Antibody Fv designs against Ribonuclease 3

The site on Ribonuclease 3 considered here is chemically mixed. Aromatic and aliphatic side chains lie among lysines, acids and small polar residues on a mostly helical surface that includes the end of the chain. A binder must cover the nonpolar parts without burying charges or hydrogen-bonding groups that lack a partner. Every structure and outcome below is computed: a predicted score for the interface settles each comparison, and nothing is measured at the bench.

Target sequence: MLKKFITQYWEKLAKSMLDPPQDPKTSLQEWTQKNKLPLPEYELVKQTGPAHNPEFTISVCIEDYGKVSACASSKKIAEQKAAELMLEKIGKDASV

Starting design: VH: EVQLQESGTELVKPGASVKISCKASGYDSNSDYFHWVKQRPEQGLEWIGYIDPFFGRTKYNEKFKVKATLTADQSSSTAYMQLNSLTSEDSAVYFCKRNNALDRYANYWGQGTTLTVSS VL: DIELTQSPSSLSASLGGKVTITCKASQDIGNYFGWYQHKPGKGPRLLIHYASSLYPGIPSRFRGSGSGRDYSFSISNLEGGDIATYYCLQTESPHTFGGGTKLEIK

Structure prediction before any mutation:
């Protein structure tokens, strides 16, 4: 009886503490899946700047919805920024 | 056609909390977001925030970030807004609205919930 | 936040006439912009979305135009049913309404 109550209490607390902000790429993928759209496709559009300070331009495209691009000092960061911009576009399209 | 039914009119005391609901019925989409809008007599319209009911993801107007908490139950197509520490400034009509990122013609409004905060 | 300055705050016009309402943004916004009609006891009604596109079921005597910071809305051939308060809305960042325009028809 007491053990069950303590276990249930700690499970609630642990669940609330382990609910961090999602990675934008994961959030975008989940949005496409819930709406039965193709998965987001990321593409390196260009790379500029000197080798010791590069700039990567990455696009994300969701077929039958849209495409956005972002720039960053690494491909990973550029992909995350592109996903964030697409999630922002989704919010704007769901607002007017 | 989607229809939005809000919970009934509320009369509450200062300092209390209230939870308003908005239930969508008819054809509905997983892409739909619930928005909340405050209308005060003679003062116009203010956007409070939105929630994606599938993931529970929210965005707030900074003015309302402390005052309002948005939640949703995707399985029942119902959104909730809790307003805390009520004052006379919170007396208003509160509208829910639904929009869809994949359908620019999906714009639906509830009938409004009148909240009166009085001593 | 992007502020919207809507003008005028009120106006009066005759049946069959034309009115124009303006909305000026504090910074450039895209086409995430619309015009709403609001009557007491009812939910707001979307008239124009994406700055200039007529929402389905709305008569063509309602028109919107503009881009950047300057947006305009007009109603031609005014009818008694047009008595309402009209609001502009931007949803570029984050979401703001104009102050509203009360329209009366004599």
């Amino acid at each position: 009886m007491l053990k069950k109550f303590i276990t249930q209490y700690w499970e609630k607390l642990a669940k609330s503490m382990l609910d961090p902000p999602q990675d934008p790429k994961t959030s975008l993928q989940e949005w496409t899946q819930k709406n039965k759209l193709p998965l987001p496709e990321y593409e390196l559009v260009k790379q500029t700047g000197p080798a010791h300070n590069p700039e990567f331009t990455i696009s994300v495209c969701i077929e039958d919805y849209g495409k956005v691009s972002a720039c960053a000092s690494s491909k990973k960061i550029a992909e995350q920024k592109a996903a964030e911009l697409m999630l922002e576009k989704i919010g704007k399209d769901a607002s007017v | 056609e989607v229809q939005l039914q809000e919970s009934g009119t509320e009369l509450v005391k200062p300092g209390a909390s209230v939870k308003i609901s908005c239930k969508a019925s008819g054809y509905d989409s997983n892409s739909d977001y619930f928005h909340w809008v405050k209308q005060r007599p003679e003062q116009g319209l203010e956007w409070i925030g939105y929630i994606d009911p599938f993931f529970g993801r929210t965005k707030y107007n900074e003015k309302f970030k402390v005052k309002a908490t948005l939640t949703a139950d995707q399985s029942s197509s119902t959104a909730y807004m809790q307003l805390n520490s009520l004052t006379s400034e919170d007396s208003a009509v509160y509208f829910c609205k639904r929009n869809n990122a994949l359908d620019r013609y999906a714009n639906y409004w509830g009938q409004g919930t009148t909240l009166t905060v009085s001593s | 936040d992007i502020e919207l300055t809507q003008s005028p705050s009120s106006l009066s016009a005759s049946l069959g006439g034309k009115v124009t309402i303006t909305c000026k943004a504090s910074q450039d916004i895209g086409n995430y912009f619309g015009w709403y009609q609001h009557k007491p006891g009812k939910g707001p009604r979307l008239l124009i979305h994406y700055a200039s596109s007529l929402y389905p079921g709305i008569p063509s005597r309602f028109r919107g135009s503009g881009s950047g910071r300057d947006y305009s809305f007009s109603i031609s051939n005014l009818e008694g049913g047009d008595i309402a308060t009209y609001y502009c809305l931007q949803t570029e960042s984050p979401h703001t309404f104009g102050g509203g325009t009360k329209l009366e028809i004599k």

The prefixes H: and L: mark the binder's heavy and light chains, and residues without a prefix belong to the target. Numbering runs sequentially along each chain rather than following an antibody scheme. Each trial is compared with the parent, the best design up to that point.

In the starting model, heavy-chain loops CDR-H1 and CDR-H2 face the helix carrying E30, W31, K34 and N35. CDR-H3 reaches from W31 to the target's tail, K92 through V96, which the light chain also contacts.

Trial 1. H:D103Q/L:T91V neutralizes a CDR-H3 acid that has no lasting contact and replaces a CDR-L3 threonine lying against S95 and V96. The score is essentially unchanged, and the parent stays. H:Q103 hydrogen-bonds to the D93 backbone, L:V91 adds K92 to the threonine's contacts, and L:Y50 gains a hydrogen bond to D93. These additional contacts bring no predicted advantage.

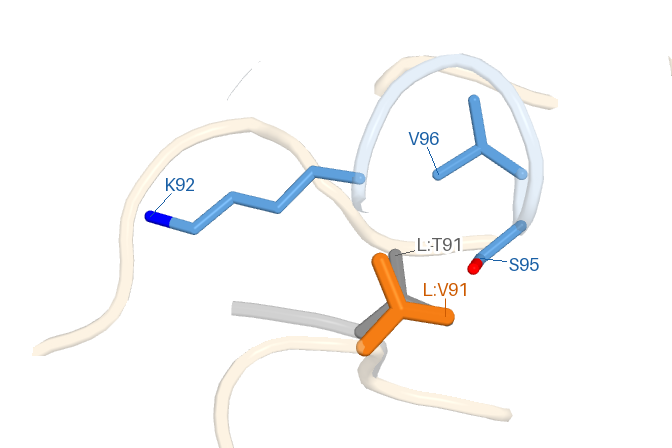
The site of L:T91V beside K92, S95 and V96, with the old side chain in gray, the new one in orange and target residues in blue. Dashes in these pictures mark polar contacts in a single prediction; the text counts only contacts that most of the models share.

Trial 2. L:H95Q replaces a CDR-L3 histidine that rests against S95 and hydrogen-bonds to it. The calculation strongly disfavors the variant, and the edit is dropped. No reliable binding arrangement emerges. Glutamine can also form hydrogen bonds, so the ring's shape may matter in this parent, but there are no new contacts from which to judge.

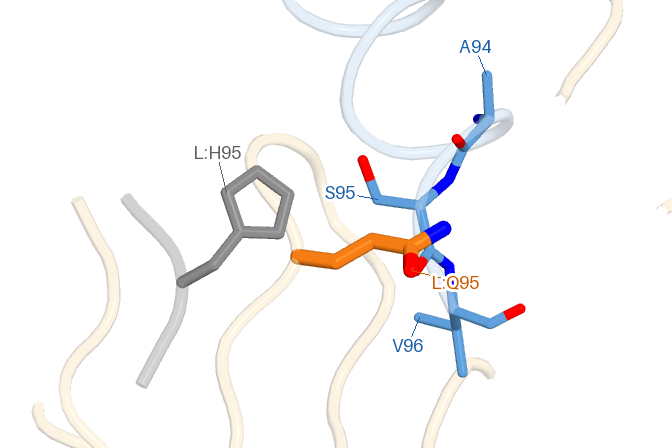
L:H95Q near A94, S95 and V96, with the variant overlaid on the parent's pose.

Trial 3. H:F54L/L:L89P changes a CDR-H2 phenylalanine lying against K34 and a CDR-L3 leucine that only grazes S95. The pair is inferior by the score and is not kept. H:L54 still meets K34, but L:P89 has no persistent contact, and L:Y32 loses its packing against D93. Leucine may cover the lysine's hydrocarbon stem less well than a ring, or proline may distort the base of CDR-L3.

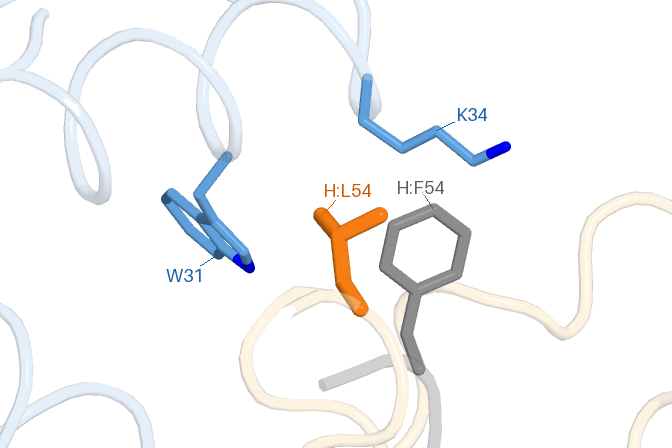
H:F54L shown with W31 and K34.

Trial 4. H:S31F/H:L102V alters a CDR-H1 serine hydrogen-bonded to N35 and a CDR-H3 leucine nestled among W31, N35, L37 and Y65. The calculation disfavors this combination, so the parent stands. H:F31 leans on K34 and N35 without the hydrogen bond, while the shorter H:V102 retains W31 and N35 but no longer reaches L37 or Y65. Either loss could account for the result.

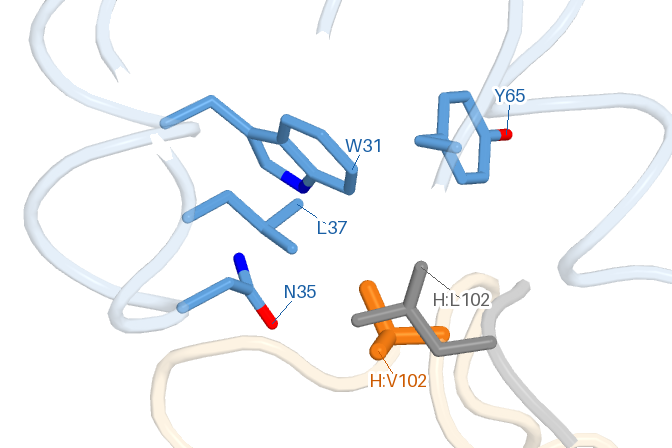
H:L102V shown with W31, N35, L37 and Y65.

Trial 5. H:L102D alone puts an acid in place of the leucine that contacts W31, N35, L37 and Y65. By the score it is far inferior, and it is discarded. The variant cannot be placed on the target with confidence. Aspartate is branched like leucine and close in size, so the likely cost is taking a charge out of water and into a largely nonpolar patch.

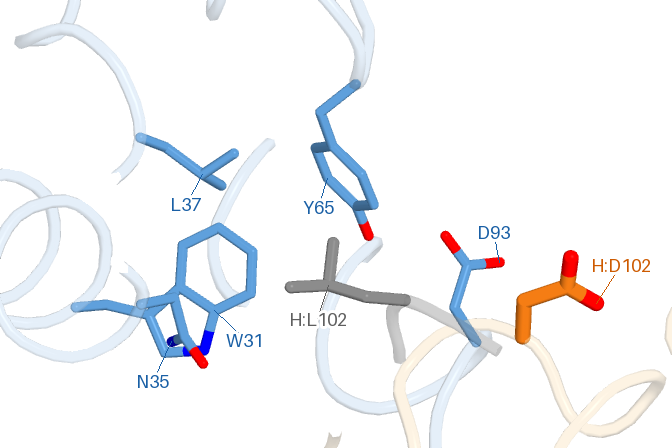
H:L102D among W31, N35, L37, Y65 and D93, with the variant overlaid on the parent's pose.

Trial 6. H:R57W/L:H95Q replaces a CDR-H2 arginine that just brushes Q22 and S27, together with the histidine bonded to S95. The calculation favors the pair, which becomes the parent. H:W57 lies against S27, W31 and L87, and L:Q95 preserves the hydrogen bond to S95. Since L:H95Q alone is strongly disfavored in the same background (trial 2), the tryptophan appears responsible, probably because its broad ring covers nonpolar surface that arginine leaves open.

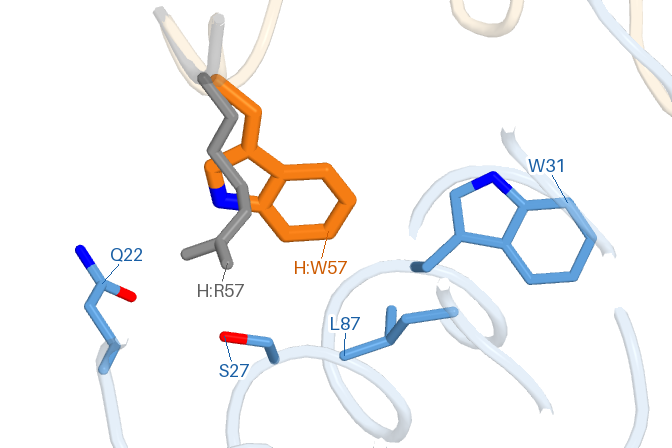
H:R57W with Q22, S27, W31 and L87, the earlier binder being overlaid on the new pose.

Trial 7. H:H35D/L:S93N changes a CDR-H1 histidine, which in the starting model touches S95 and hydrogen-bonds to the A94 backbone, and a CDR-L3 serine with no regular partner. The result is much inferior by the score, and neither edit is retained. The placement of the binder becomes uncertain. A charged aspartate cannot donate a hydrogen bond to a backbone carbonyl, making it a plausible cause, although the light-chain edit may contribute.

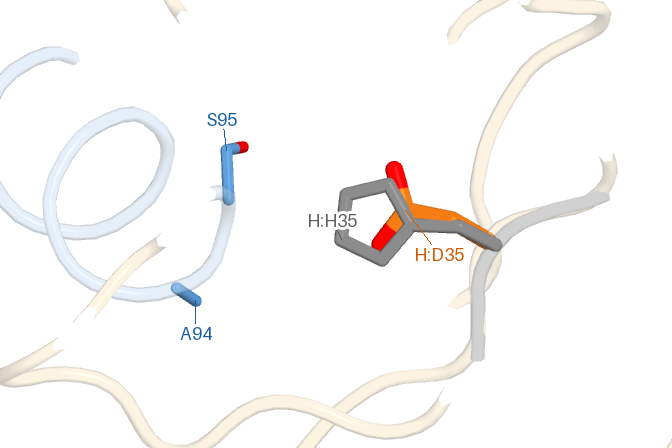
H:H35D near A94 and S95, with the variant overlaid on the parent's pose.

Trial 8. L:Y55H exchanges a CDR-L2 tyrosine that makes no sustained contact with the target. The calculation is indifferent, and the parent is kept. The histidine likewise finds no partner, consistent with a position outside the interface. Elsewhere, H:A101 loses contact with A94 at no evident cost.

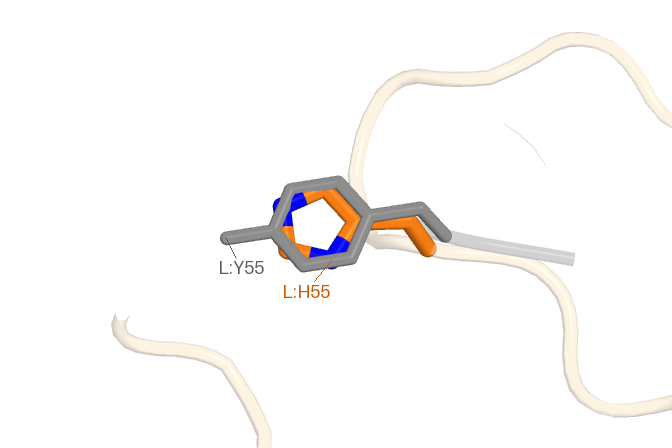
L:Y55H, with no target residue near enough to be drawn.

Trial 9. H:Y33V/L:S93D shrinks a CDR-H1 tyrosine resting on A94 and places an acid at the uninvolved CDR-L3 serine. The variant scores about level with the parent and is not adopted. H:V33 still touches A94, and L:D93 engages nothing consistently. A small nonpolar side chain seems sufficient to meet the target's alanine.

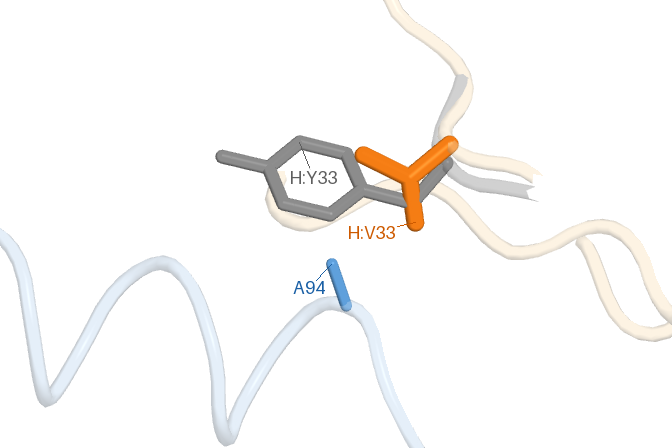
H:Y33V beside A94, with the earlier binder overlaid on the new pose.

Trial 10. H:N30T/H:S31N edits adjacent CDR-H1 residues: the asparagine touches K34 and hydrogen-bonds to it through its own backbone, and the serine bonds to N35. The score hardly moves, leaving the parent in place. H:T30 keeps the backbone bond but not the packing, while H:N31 both bonds to N35 and lies against it. With the two hydrogen bonds preserved, these small polar residues appear to be roughly equivalent.

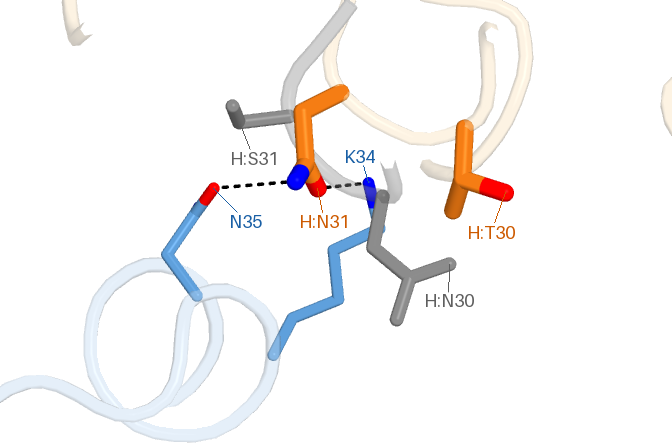
H:N30T/H:S31N shown with K34 and N35.

Trial 11. H:W57V/H:L102T reduces the tryptophan covering S27, W31 and L87 and the leucine contacting W31, N35, L37 and Y65. This pair is heavily disfavored by the calculation and is set aside. The model yields no trustworthy complex. Both edits remove nonpolar bulk from around W31, which probably explains the decline, though their shares cannot be separated.

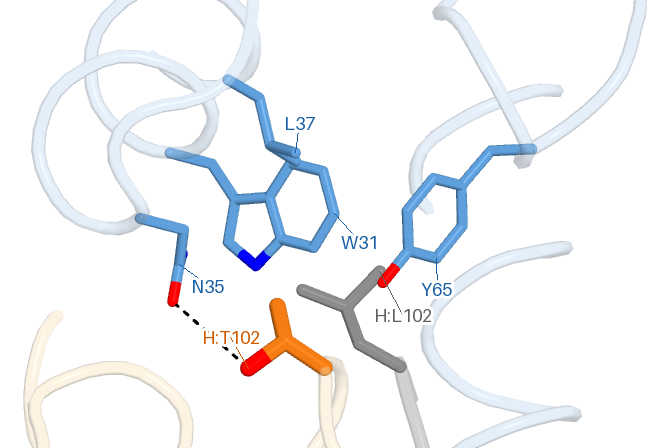
H:L102T shown with W31, N35, L37 and Y65.

Trial 12. H:L102Y/L:Q27W enlarges the leucine in the same patch and a CDR-L1 glutamine that stays clear of the target. The score falls far below the parent's, and the edits go no further. H:Y102 touches all four of the leucine's partners, and L:W27 has no stable contact. However, the binder shifts, losing the hydrogen bonds from H:N30 to K34 and from L:Y32 to D93. The tyrosine may be too large to fit without displacing the rest of the interface.

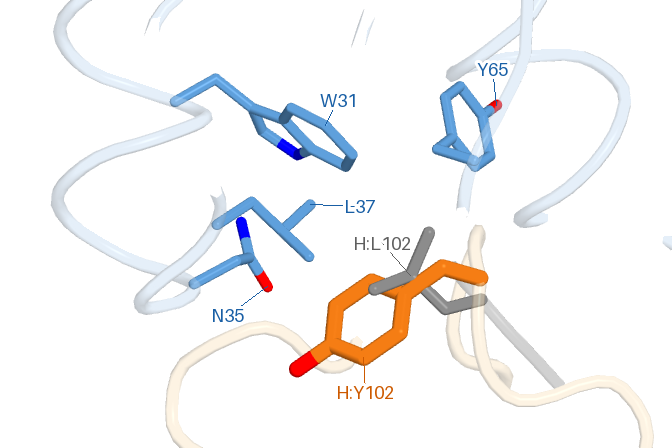
H:L102Y shown with W31, N35, L37 and Y65.

Trial 13. H:L102Q/H:N107D makes that leucine polar and puts a charge on a CDR-H3 asparagine that hydrogen-bonds to the V96 backbone in the starting model. The variant is markedly inferior by the score and is passed over. Its position on the target is unresolved. An amide may suit the nonpolar patch poorly, and an aspartate could be repelled by the terminal carboxylate of V96, where the modelled chain ends.

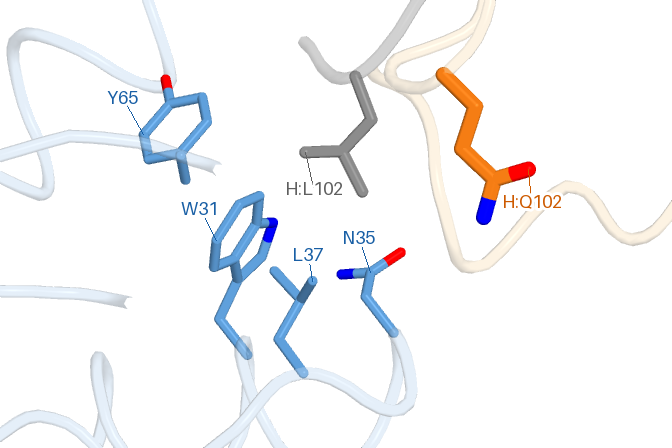
H:L102Q among W31, N35, L37 and Y65, with the variant overlaid on the parent's pose.

Trial 14. H:S31E/H:L102A replaces the serine bonded to N35 with an acid and trims the leucine beside W31, L37 and Y65 to a methyl group. The calculation disfavors the pair by a wide margin, so the parent remains. No dependable pose is found. Alanine presumably leaves the patch unfilled, in keeping with the other variants at this position, but the glutamate's effect is unknown.

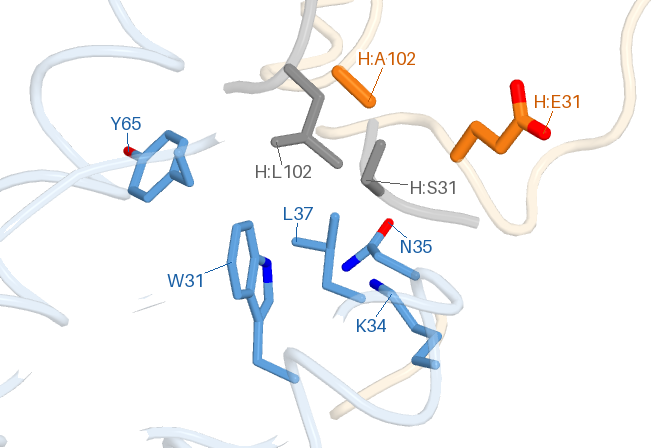
H:S31E/H:L102A with W31, K34, N35, L37 and Y65, the variant being overlaid on the parent's pose.

Trial 15. H:Y33F/L:T91V removes a hydroxyl from both the tyrosine on A94 and the threonine, which in this parent touches only S95. The variant is superior by the score, and both edits are carried forward. H:F33 stays on A94, L:V91 contacts K92, S95 and V96, and L:Y50 gains a hydrogen bond to D93, although H:N30 loses its bond to K34. Less polar surfaces may fit the tail better. Neither edit can take the credit alone, and L:T91V brings no gain with a different partner and parent in trial 1.

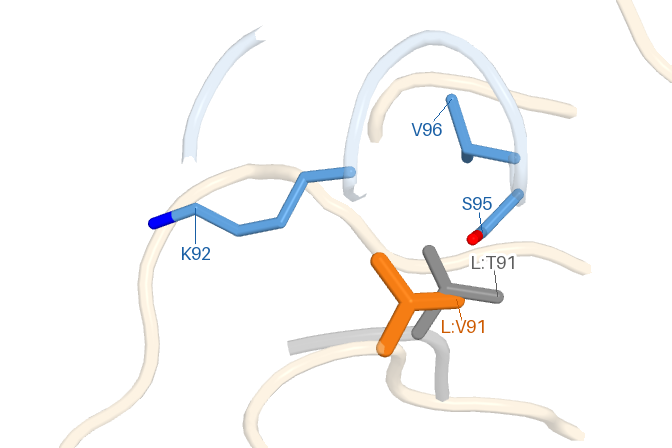
L:T91V shown with K92, S95 and V96.

Trial 16. H:N99G/H:D103N removes a CDR-H3 side chain lying against A94 and S95 and neutralizes the nearby aspartate, which has no regular contact. The outcome is inferior by the score, and the parent is retained. H:G99 only skims A94, and H:N103 finds no partner. New contacts of H:F33 with G91 and H:A101 with Y65 do not compensate. Lost packing against the tail, or a more flexible loop, is the likely cost.

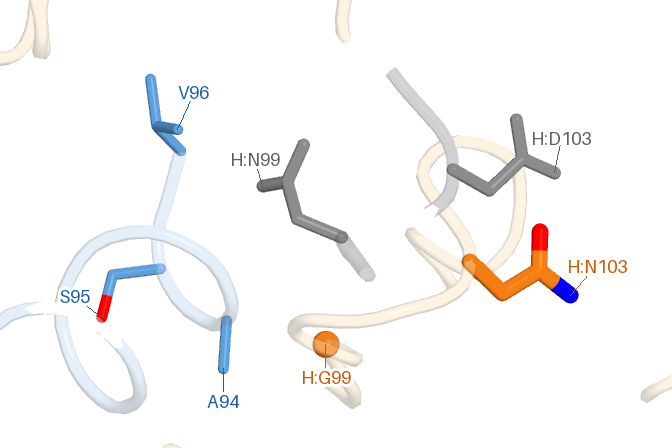
H:N99G/H:D103N shown with A94, S95 and V96.

Trial 17. H:D52F replaces a CDR-H2 aspartate that forms a salt bridge with K34 in the starting model but has no consistent contact in the present parent. The edit is favored by the calculation and enters the parent. H:F52 itself makes only glancing contact with W31, but its surroundings rearrange. H:N30 gains hydrogen bonds to W31 and the K34 backbone, and H:S31 gains one to W31, while H:F55 leaves E30 and K34, and H:W57 leaves W31. The benefit may come from removing an unpaired charge and reseating the loops.

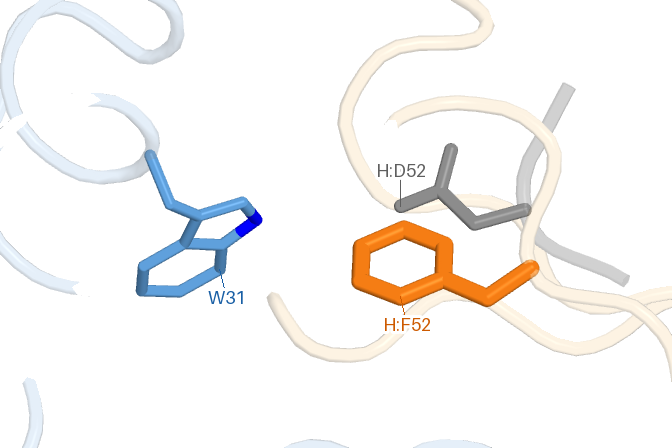
H:D52F shown with W31.

Trial 18. H:P53T changes the neighboring CDR-H2 proline, which does not engage the target. The score rates the variant superior, and it becomes the parent. The threonine has no lasting contact either. H:N30 trades its bonds to W31 and K34 for one to N35, which H:S31 releases. H:N99 now hydrogen-bonds to the A94 backbone, and H:A101 meets W31. The effect seems indirect, perhaps because freeing the backbone from the proline ring lets the loops settle differently.

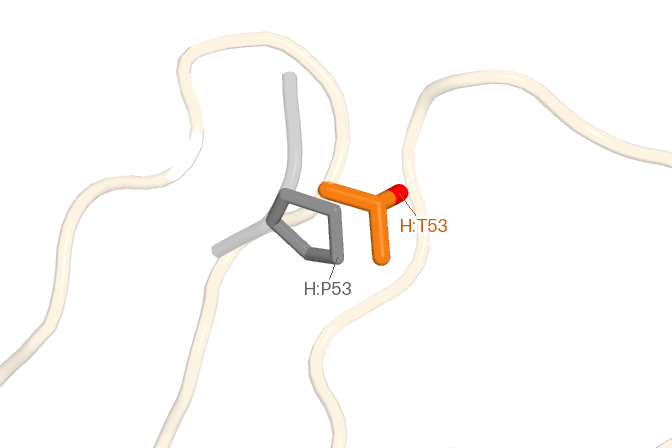
H:P53T, with the earlier binder overlaid on the new pose and no target residue near enough to be drawn.

The best design overall carries H:Y33F/H:D52F/H:P53T/H:R57W and L:T91V/L:H95Q. It is far superior to the starting design by the score, and its interface is predicted with confidence.

Final design: VH: EVQLQESGTELVKPGASVKISCKASGYDSNSDFFHWVKQRPEQGLEWIGYIFTFFGWTKYNEKFKVKATLTADQSSSTAYMQLNSLTSEDSAVYFCKRNNALDRYANYWGQGTTLTVSS VL: DIELTQSPSSLSASLGGKVTITCKASQDIGNYFGWYQHKPGKGPRLLIHYASSLYPGIPSRFRGSGSGRDYSFSISNLEGGDIATYYCLQVESPQTFGGGTKLEIK

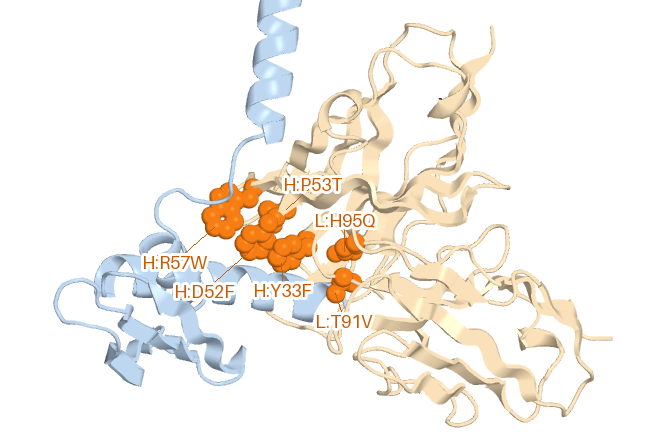
The final complex, with the target in pale blue, the binder in pale orange and side chains that differ from the start as orange spheres.

On this target, the predictions favor nonpolar cover around W31. Leucine at H:102 meets W31, N35 and L37, and every variant with a smaller, larger, polar or charged residue there is disfavored, though only aspartate is tested alone. Aromatic side chains suit CDR-H2: H:F54 lies against E30, W31 and K34, H:F55 against S27 and W31, and H:W57 against S27 and L87. Once the salt bridge to K34 has lapsed, phenylalanine is preferred to aspartate at H:52, and threonine is then preferred to proline at H:53. Small polar residues at H:30 and H:31 supply hydrogen bonds along the same helix.

At the target's tail, the predictions favor nonpolar side chains at H:33 and L:91 surrounded by polar partners. H:N99 bonds to the A94 backbone, L:Y32 and L:Y50 to D93, and L:Q95 to S95, while L:E92 pairs with K92. The glutamine is accepted only in designs that also carry H:W57. The calculations argue against charge or a change of size at H:102 and, less directly, against acids at H:35 or H:107 and the loss of side-chain bulk at H:57 or H:99.